# Minibinder mutations against an AraC family regulator

The target is an AraC family transcriptional regulator from Methylocella tundrae, possibly a single domain of it.

Target sequence: MARNIISLPSMHFAAQFRAATGVRPHEHLVRRRIAKAQIMLETTDVPIAGLALTIGFSSQAHFTVVFKRLSGLAPLRWRQVHCLQL

Starting binder: MKKKKISKKKRRKRLMKFLKILIIARQGSNAFIKQFVKEMAKDEADDDDDNPFQFNFDDNGEPYPPHSKYMKFFKEMLDDLIELVLEKLKQ

Modelled complex:
């Protein structure tokens, strides 16, 4: 049993993970969360502050920065653009 | 430094290692899962990006600020990484 000690992530875990998969762990996880947010922005009218908390961000300000960085648009703009997709 | 790429065989071997690590962690206690995610977050803290989950751990090892769904998010994080590794193994 002690031999199955799962090593906690070390300072090299993310680099080795990236070398094997092509992405850092946090990068993949953040992209997954932003993809979920895009769907919610398109399919619901939840206020953006509530959406940020639902997706697992502690503040709307941080969510907006990350969302814009990864999607190219602020969340409000994203929602507006997809209302015209018809 | 000079040899960034690894051979396909060596890459697959590392992917299998990561898969085992992640699956065992995912089946661990809630306390172990929190510690695993905490250490992973610390390993990536040197990046320019903010922590995407906007949490730190207090002196008792609990997430700060508190969020009632952190355990669900931690488990989802491990599941997402397992899925990624499985997808890469198919390539």
């Amino acid at each position: 049993m002690a031999r199955n000690i799962i090593s906690l992530p070390s300072m090299h875990f993310a680099a080795q993970f990236r070398a094997a998969t092509g992405v850092r762990p946090h990068e993949h996880l953040v992209r997954r969360r932003i993809a979920k947010a895009q769907i919610m922005l398109e399919t619901t009218d939840v206020p953006i502050a509530g959406l940020a908390l639902t997706i697992g961000f502690s503040s709307q300000a941080h969510f907006t920065v990350v969302f814009k960085r990864l999607s190219g648009l602020a969340p409000l703009r994203w929602r507006q653009v997809h209302c015209l997709q018809l | 430094m000079k040899k960034k790429k690894i051979s396909k065989k060596k890459r697959r071997k590392r992917l299998m290692k990561f898969l085992k690590i992640l699956i065992i962690a995912r089946q661990g206690s809630n306390a172990f899962i929190k510690q695993f995610v905490k250490e992973m977050a610390k390993d990536e803290a040197d990046d320019d990006d903010d922590n995407p989950f906007q949490f730190n751990f207090d002196d008792n090892g609990e997430p700060y600020p508190p969020h009632s769904k952190y355990m669900k998010f931690f488990k989802e994080m491990l599941d997402d990484l397992i899925e990624l590794v499985l997808e890469k193994l198919k390539q």

All structures and effects described here are computed predictions rather than measurements, and real binding may differ.

## 1. Asp50Val/Pro65Asn

The binder loop mutations Asp50Val/Pro65Asn are predicted to destabilize the starting complex and are dropped. Asp50 only grazes target His62, whereas valine lies against target Gly56 and Phe57, and Asn65 comes just within reach of target Arg33. The binder shifts, and its second helix loses contacts with target Ile6, Ser10 and Phe13, which may outweigh the loop's gains.

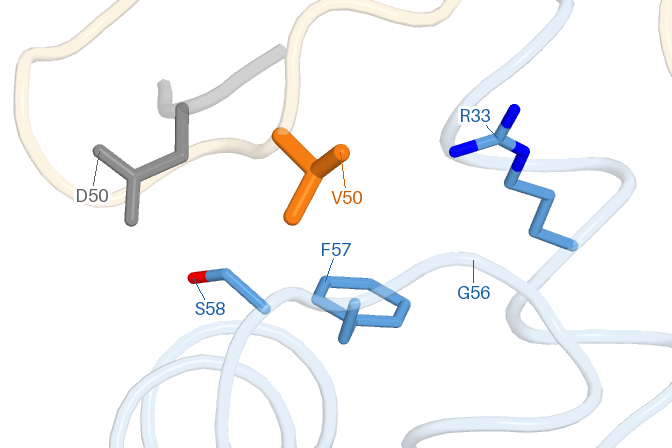
Asp50Val near target Arg33, Gly56 and Phe57, with the old binder overlaid on the new pose (old side chain gray, new orange, target blue). In every panel, a dashed line is a polar contact in that particular model; the text follows the consensus of the predictions, so the two can differ.

## 2. Lys2Gly/Phe18Val

Lys2Gly/Phe18Val is predicted to be helpful, making this the best design so far. Position 2 has no lasting target contact. In the first helix, Val18 keeps the phenylalanine's contacts with target Phe13, Gln16 and Phe17, while binder Arg14, Lys17 and Ile21 newly engage target Ala20, Gln16 and Phe13, respectively. A smaller side chain may let the helix settle better, though neither mutation is tested alone.

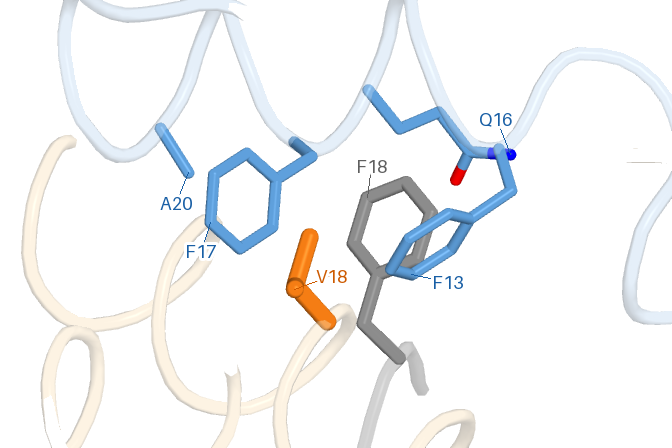
Phe18Val among target Phe13, Gln16, Phe17 and Ala20.

## 3. Asp43Leu/Val85Trp

Asp43Leu/Val85Trp is predicted to be severely harmful and is discarded. Beforehand, Asp43 in the second helix meets target Ala14, and Val85 in the third meets target Phe17. Afterward, the binder cannot be placed reliably. Tryptophan may crowd its site, or leucine may suit the nearby polar backbone poorly.

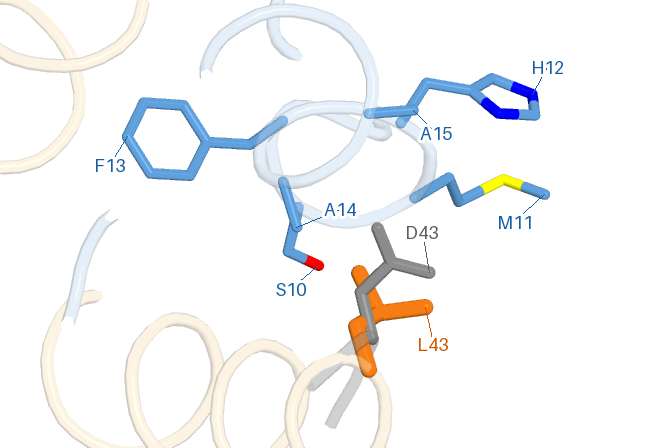
Asp43Leu beside target Ser10 through Ala15.

## 4. Arg11Gln/Phe73Leu

Adding Arg11Gln/Phe73Leu to design 2 is predicted to stabilize the complex, and both mutations are carried forward. Position 11 still just brushes target Ala20. In the third helix, Phe73 rests on target Gly56, while leucine only skims that patch. The gain may come from the binder's long loop, where Phe53 now meets target His26, Tyr64 meets target Leu53, and the Gln54 backbone hydrogen-bonds to target Ser58.

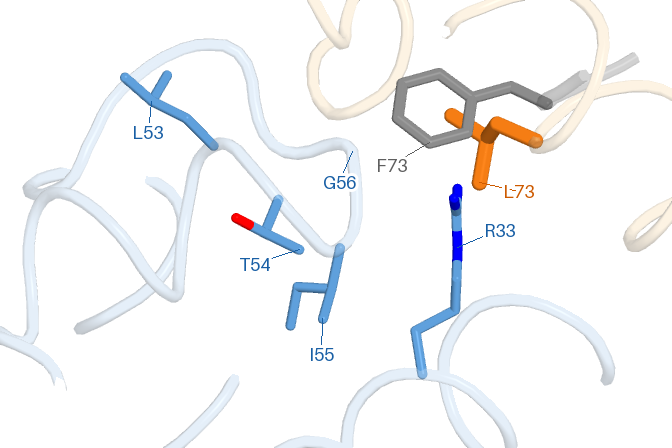
Phe73Leu near target Arg33, Ile55 and Gly56.

## 5. Phe32Ala/Glu39Gln

Relative to design 4, the best design so far, Phe32Ala/Glu39Gln is predicted to be harmless but no better, so it is not kept. In the second helix, alanine gives up the ring's contact with target Leu8, and position 39 moves from the edge of target Ile6 onto target Met11. These changes may cancel.

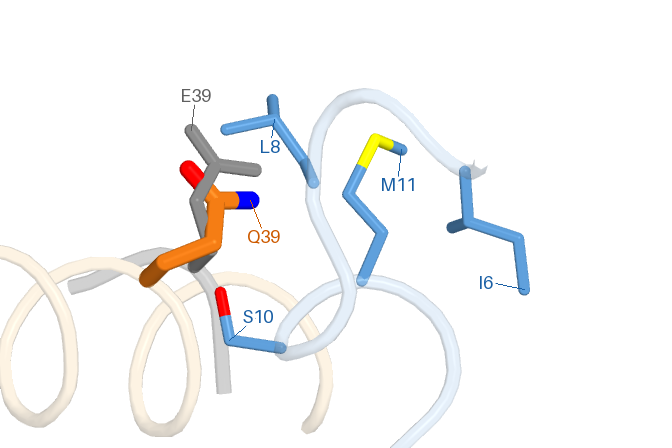
Glu39Gln with target Ile6, Leu8 and Met11.

## 6. Glu39Gln/Gln54Phe

Glu39Gln/Gln54Phe is predicted to be neutral and is set aside. Gln39 has no lasting contact here. In the loop, Phe54 retains a backbone hydrogen bond to target Ser58 and adds contacts with target Leu29, Val30, Arg33, Gly56 and Phe57. Covering this largely nonpolar patch brings no net gain, perhaps because binder Tyr64 leaves target Leu53.

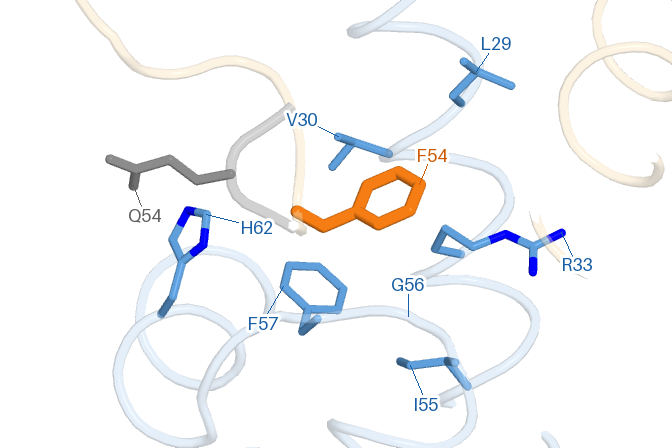
Gln54Phe with target Leu29, Val30, Arg33 and Phe57.

## 7. Phe36Met/Leu73Asp

Phe36Met/Leu73Asp is predicted to destabilize the complex and is dropped. Met36 keeps the ring's contact with target Phe13 and adds target Ser10, while Asp73 only grazes target Arg33. The binder shifts, parting its Leu22 from target Phe17. Either the lost aromatic ring or the new charge could be responsible.

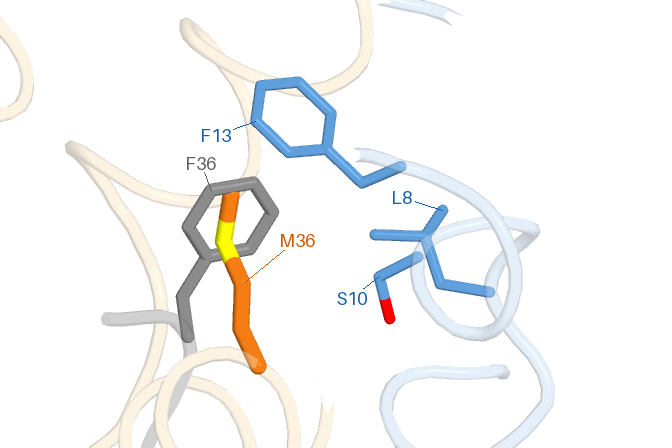
Phe36Met near target Leu8, Ser10 and Phe13.

## 8. Pro52Leu/Phe55Tyr

The loop pair Pro52Leu/Phe55Tyr is predicted to be harmless, but is not adopted. Leu52 loosens the proline's contact with target His26. Phe55 lies against target Val30, Arg33, Gly56 and Phe57, whereas tyrosine meets target His62 and bonds through its backbone to target Ser58. The loop seems to have comparable alternative arrangements.

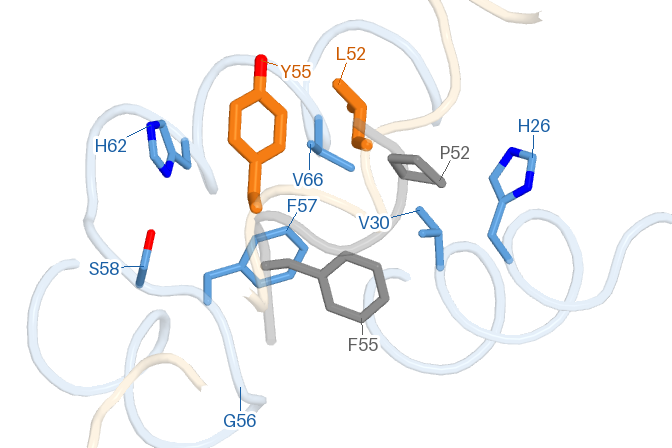
Pro52Leu/Phe55Tyr with target His26, Phe57, Ser58 and His62.

## 9. Leu22Phe/Asp80Asn

Predicted to be harmful, Leu22Phe/Asp80Asn is discarded. Leu22 in the first helix spans target Phe13 and Phe17, but phenylalanine reaches only the latter. In the third helix, Asn80 replaces a salt bridge to target Arg32 with a hydrogen bond. Poorer fit and lost charge pairing are both plausible causes.

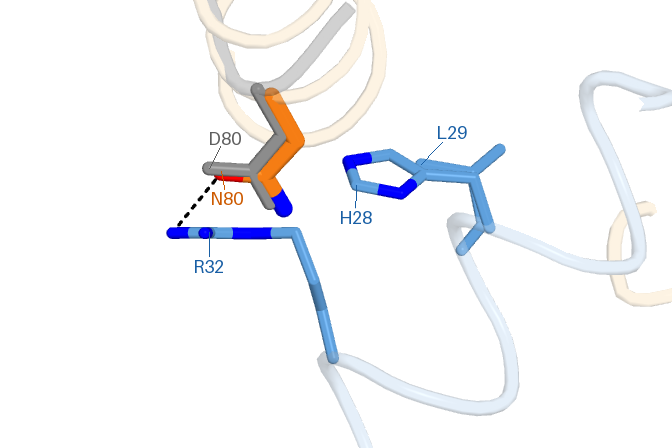
Asp80Asn beside target His28, Leu29 and Arg32.

## 10. Ile21Ala/Gln54Leu

Ile21Ala/Gln54Leu is predicted to leave stability about the same and is not kept. Alanine still reaches target Phe13, and position 54 trades its backbone bond to target Ser58 for contact with target Arg33, Gly56 and Phe57. New salt bridges to target Arg33 may offset lost contacts with target Gln16 and Leu53.

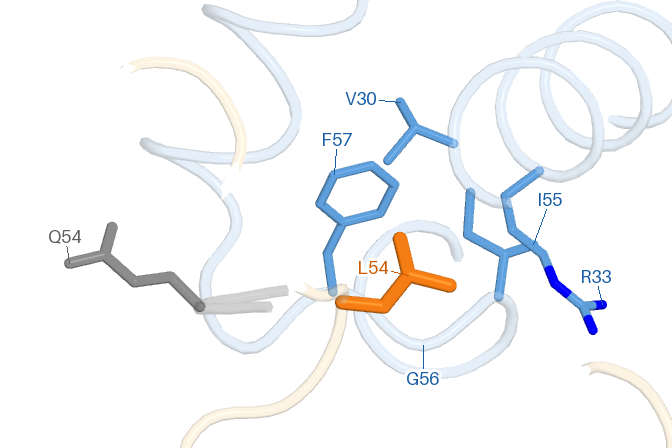
Gln54Leu near target Arg33, Gly56 and Phe57, with the old binder overlaid on the new pose.

## 11. Glu44Gln/Asp58Thr

Glu44Gln/Asp58Thr is predicted to be harmless, leaving design 4 in place. Glu44 in the second helix touches target Ala14 and Pro25 and hydrogen-bonds to target His26. Glutamine merely rests against that histidine, which suggests the bonds are dispensable. Loop position 58 stays off the target.

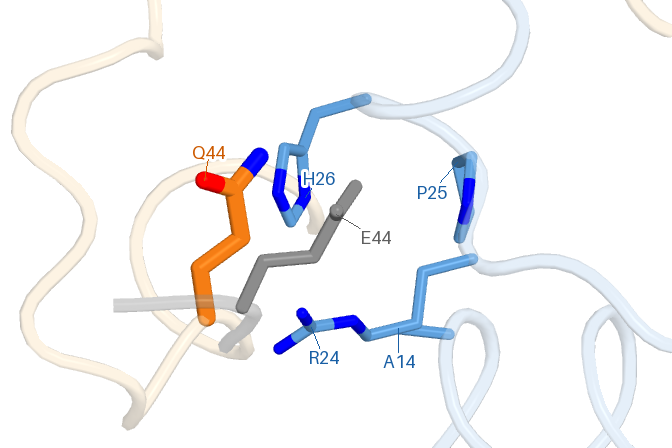
Glu44Gln with target Ala14, Pro25 and His26.

## 12. Glu83Tyr/Leu84Gln

In the third helix, Glu83Tyr/Leu84Gln is predicted to destabilize the complex and is rejected. Tyrosine loses the salt bridge to target Arg32 and finds no new partner. Gln84 keeps target Phe17 and His28 but loses target Thr21. The cost may lie in the missing charge, in a polar amide facing a hydrophobic ring, or in both.

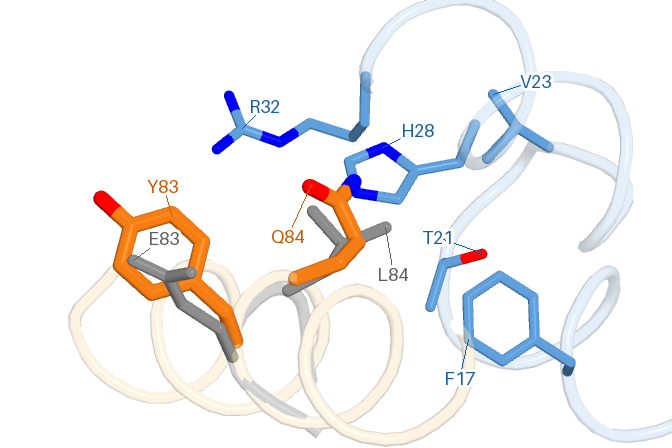
Glu83Tyr/Leu84Gln near target Phe17, Thr21, His28 and Arg32.

## 13. Glu44Tyr/Leu81Val

The predicted effect of Glu44Tyr/Leu81Val is neutral, and neither is retained. Tyr44 leaves target Pro25 and His26 for target Ser10 and Met11, while binder Ala41 and Asp43 take up the histidine, possibly compensating. Val81 loses target Pro25 but preserves the leucine's hydrophobic contact with target Phe17 and Leu29.

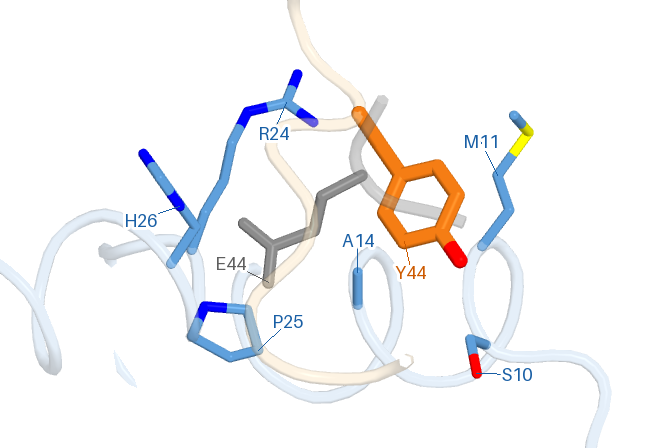
Glu44Tyr with target Ser10, Met11, Ala14 and His26.

## 14. Leu22Pro/Pro65Asp

Leu22Pro/Pro65Asp is predicted to be harmful and is dropped. Pro22 keeps target Phe13 but loses target Phe17, and Asp65 gives up the proline's faint contacts around target Thr54. Proline tends to disrupt helices, and, as in design 9, failing to span both target rings may matter.

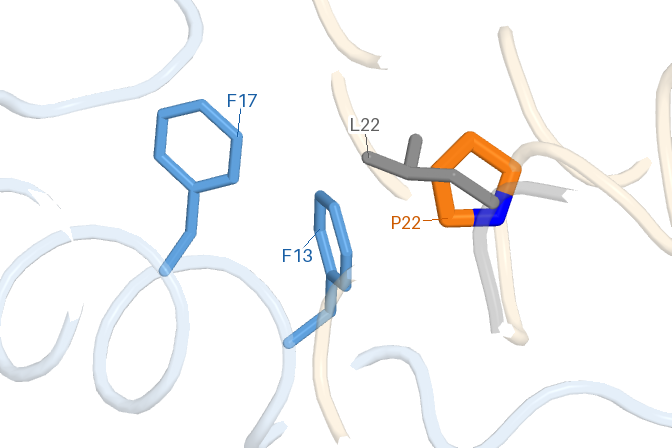
Leu22Pro beside target Phe13 and Phe17.

## 15. Phe36Asp/Glu39Lys

Phe36Asp/Glu39Lys is predicted to destabilize the complex, so it is not kept. Asp36 still meets target Phe13, but puts a charge where a nonpolar ring sat, which is probably unfavorable. Position 39 moves from the edge of target Ile6 to target His12, and binder Glu44 loses target Ala14 and Pro25.

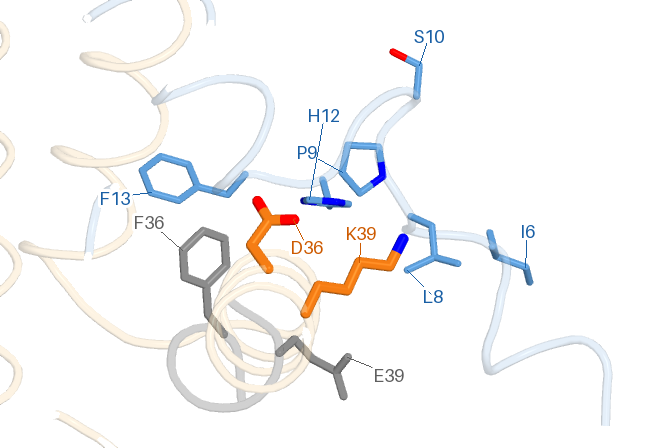
Phe36Asp/Glu39Lys with target Ile6, His12 and Phe13.

## 16. Leu15Glu/Asp58Leu

Leu15Glu/Asp58Leu is predicted to be harmless and is set aside. In the first helix, Leu15 rests on target Ala20, which glutamate only brushes, so this contact appears to contribute little. Position 58 has no lasting contact before or after.

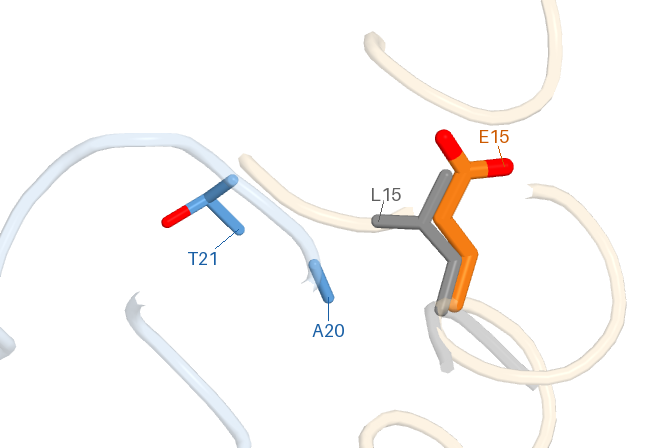
Leu15Glu near target Ala20 and Thr21.

## 17. Asp58Leu/Glu76Asn

Asp58Leu/Glu76Asn is predicted to be harmful and is discarded. Leu58 stays off the target, Asn76 in the third helix loses a faint contact with target Lys36, and the loop loses contacts with target Leu53 and Ser58. Since design 16 tolerates Asp58Leu, suspicion falls on the lost charge at position 76, though so slight a contact explains little.

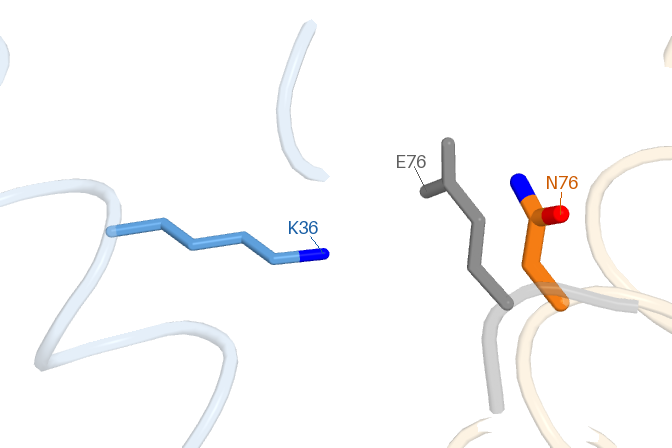
Glu76Asn beside target Lys36.

## 18. Gln11Met/Tyr64Arg

Gln11Met/Tyr64Arg is predicted to make little difference and is not adopted. Methionine sits more fully on target Ala20 than glutamine does, while Arg64 keeps target Ser58 but loses the tyrosine's contact with target Leu53. Gain and loss may balance.

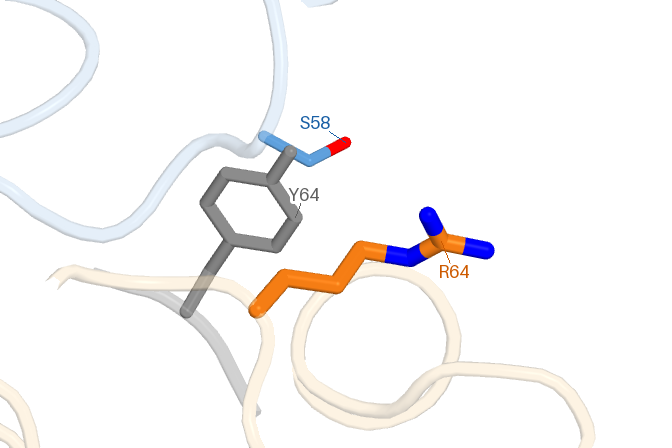
Tyr64Arg near target Ser58, with the old binder overlaid on the new pose.

## 19. Pro52Gly/Phe55Tyr

Pro52Gly/Phe55Tyr is predicted to be harmless, but is not kept. Gly52 leaves target His26, and Tyr55 reduces the phenylalanine's broad contact to a light touch on target Gly56. The contacts do not explain why these losses are tolerated.

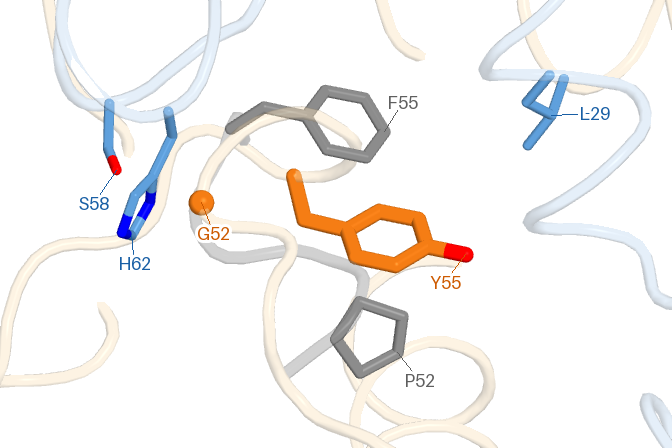
Pro52Gly/Phe55Tyr near target Leu29, Ser58 and His62, with the old binder overlaid on the new pose.

## What the target wants from a binder

The best design overall is design 4, carrying Lys2Gly/Arg11Gln/Phe18Val/Phe73Leu.

Final binder: MGKKKISKKKQRKRLMKVLKILIIARQGSNAFIKQFVKEMAKDEADDDDDNPFQFNFDDNGEPYPPHSKYMKLFKEMLDDLIELVLEKLKQ

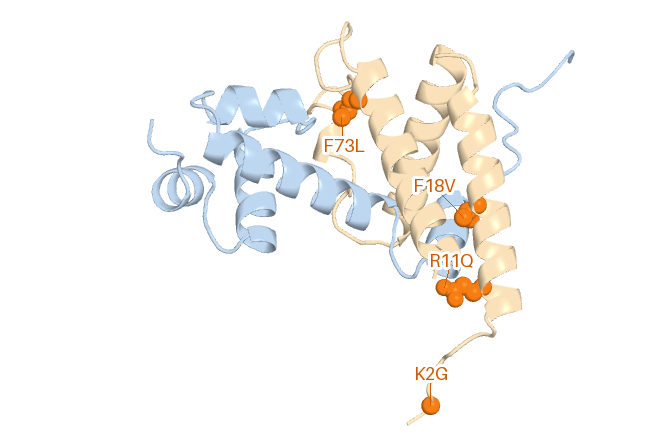
The final complex, with the target pale blue, the binder pale orange and the mutated side chains as orange spheres.

Because the mutations come in pairs, preferences at single positions are inferences. The predictions favor hydrophobic cover over target Phe13, Phe17, Pro25 and Leu29, supplied by binder Val18, Leu22, Phe36, Met40, Leu81, Leu84 and Val85. They lean toward compact side chains at 18 and 85, leucine at 22 and 84, and an aromatic ring at 36. Beside this core, they favor acids at binder positions 80 and 83 to pair with target Arg32, and possibly one at 76.

Binder positions 15, 21, 32, 44, 52, 54, 55 and 64 tolerate the replacements tried, and extra loop contacts do not reliably improve predicted binding. The predictions argue against charge at binder 36 or 73, proline or phenylalanine at 22, a polar residue at 84, removing the acids that face target Arg32 and, most strongly, combining Asp43Leu with Val85Trp.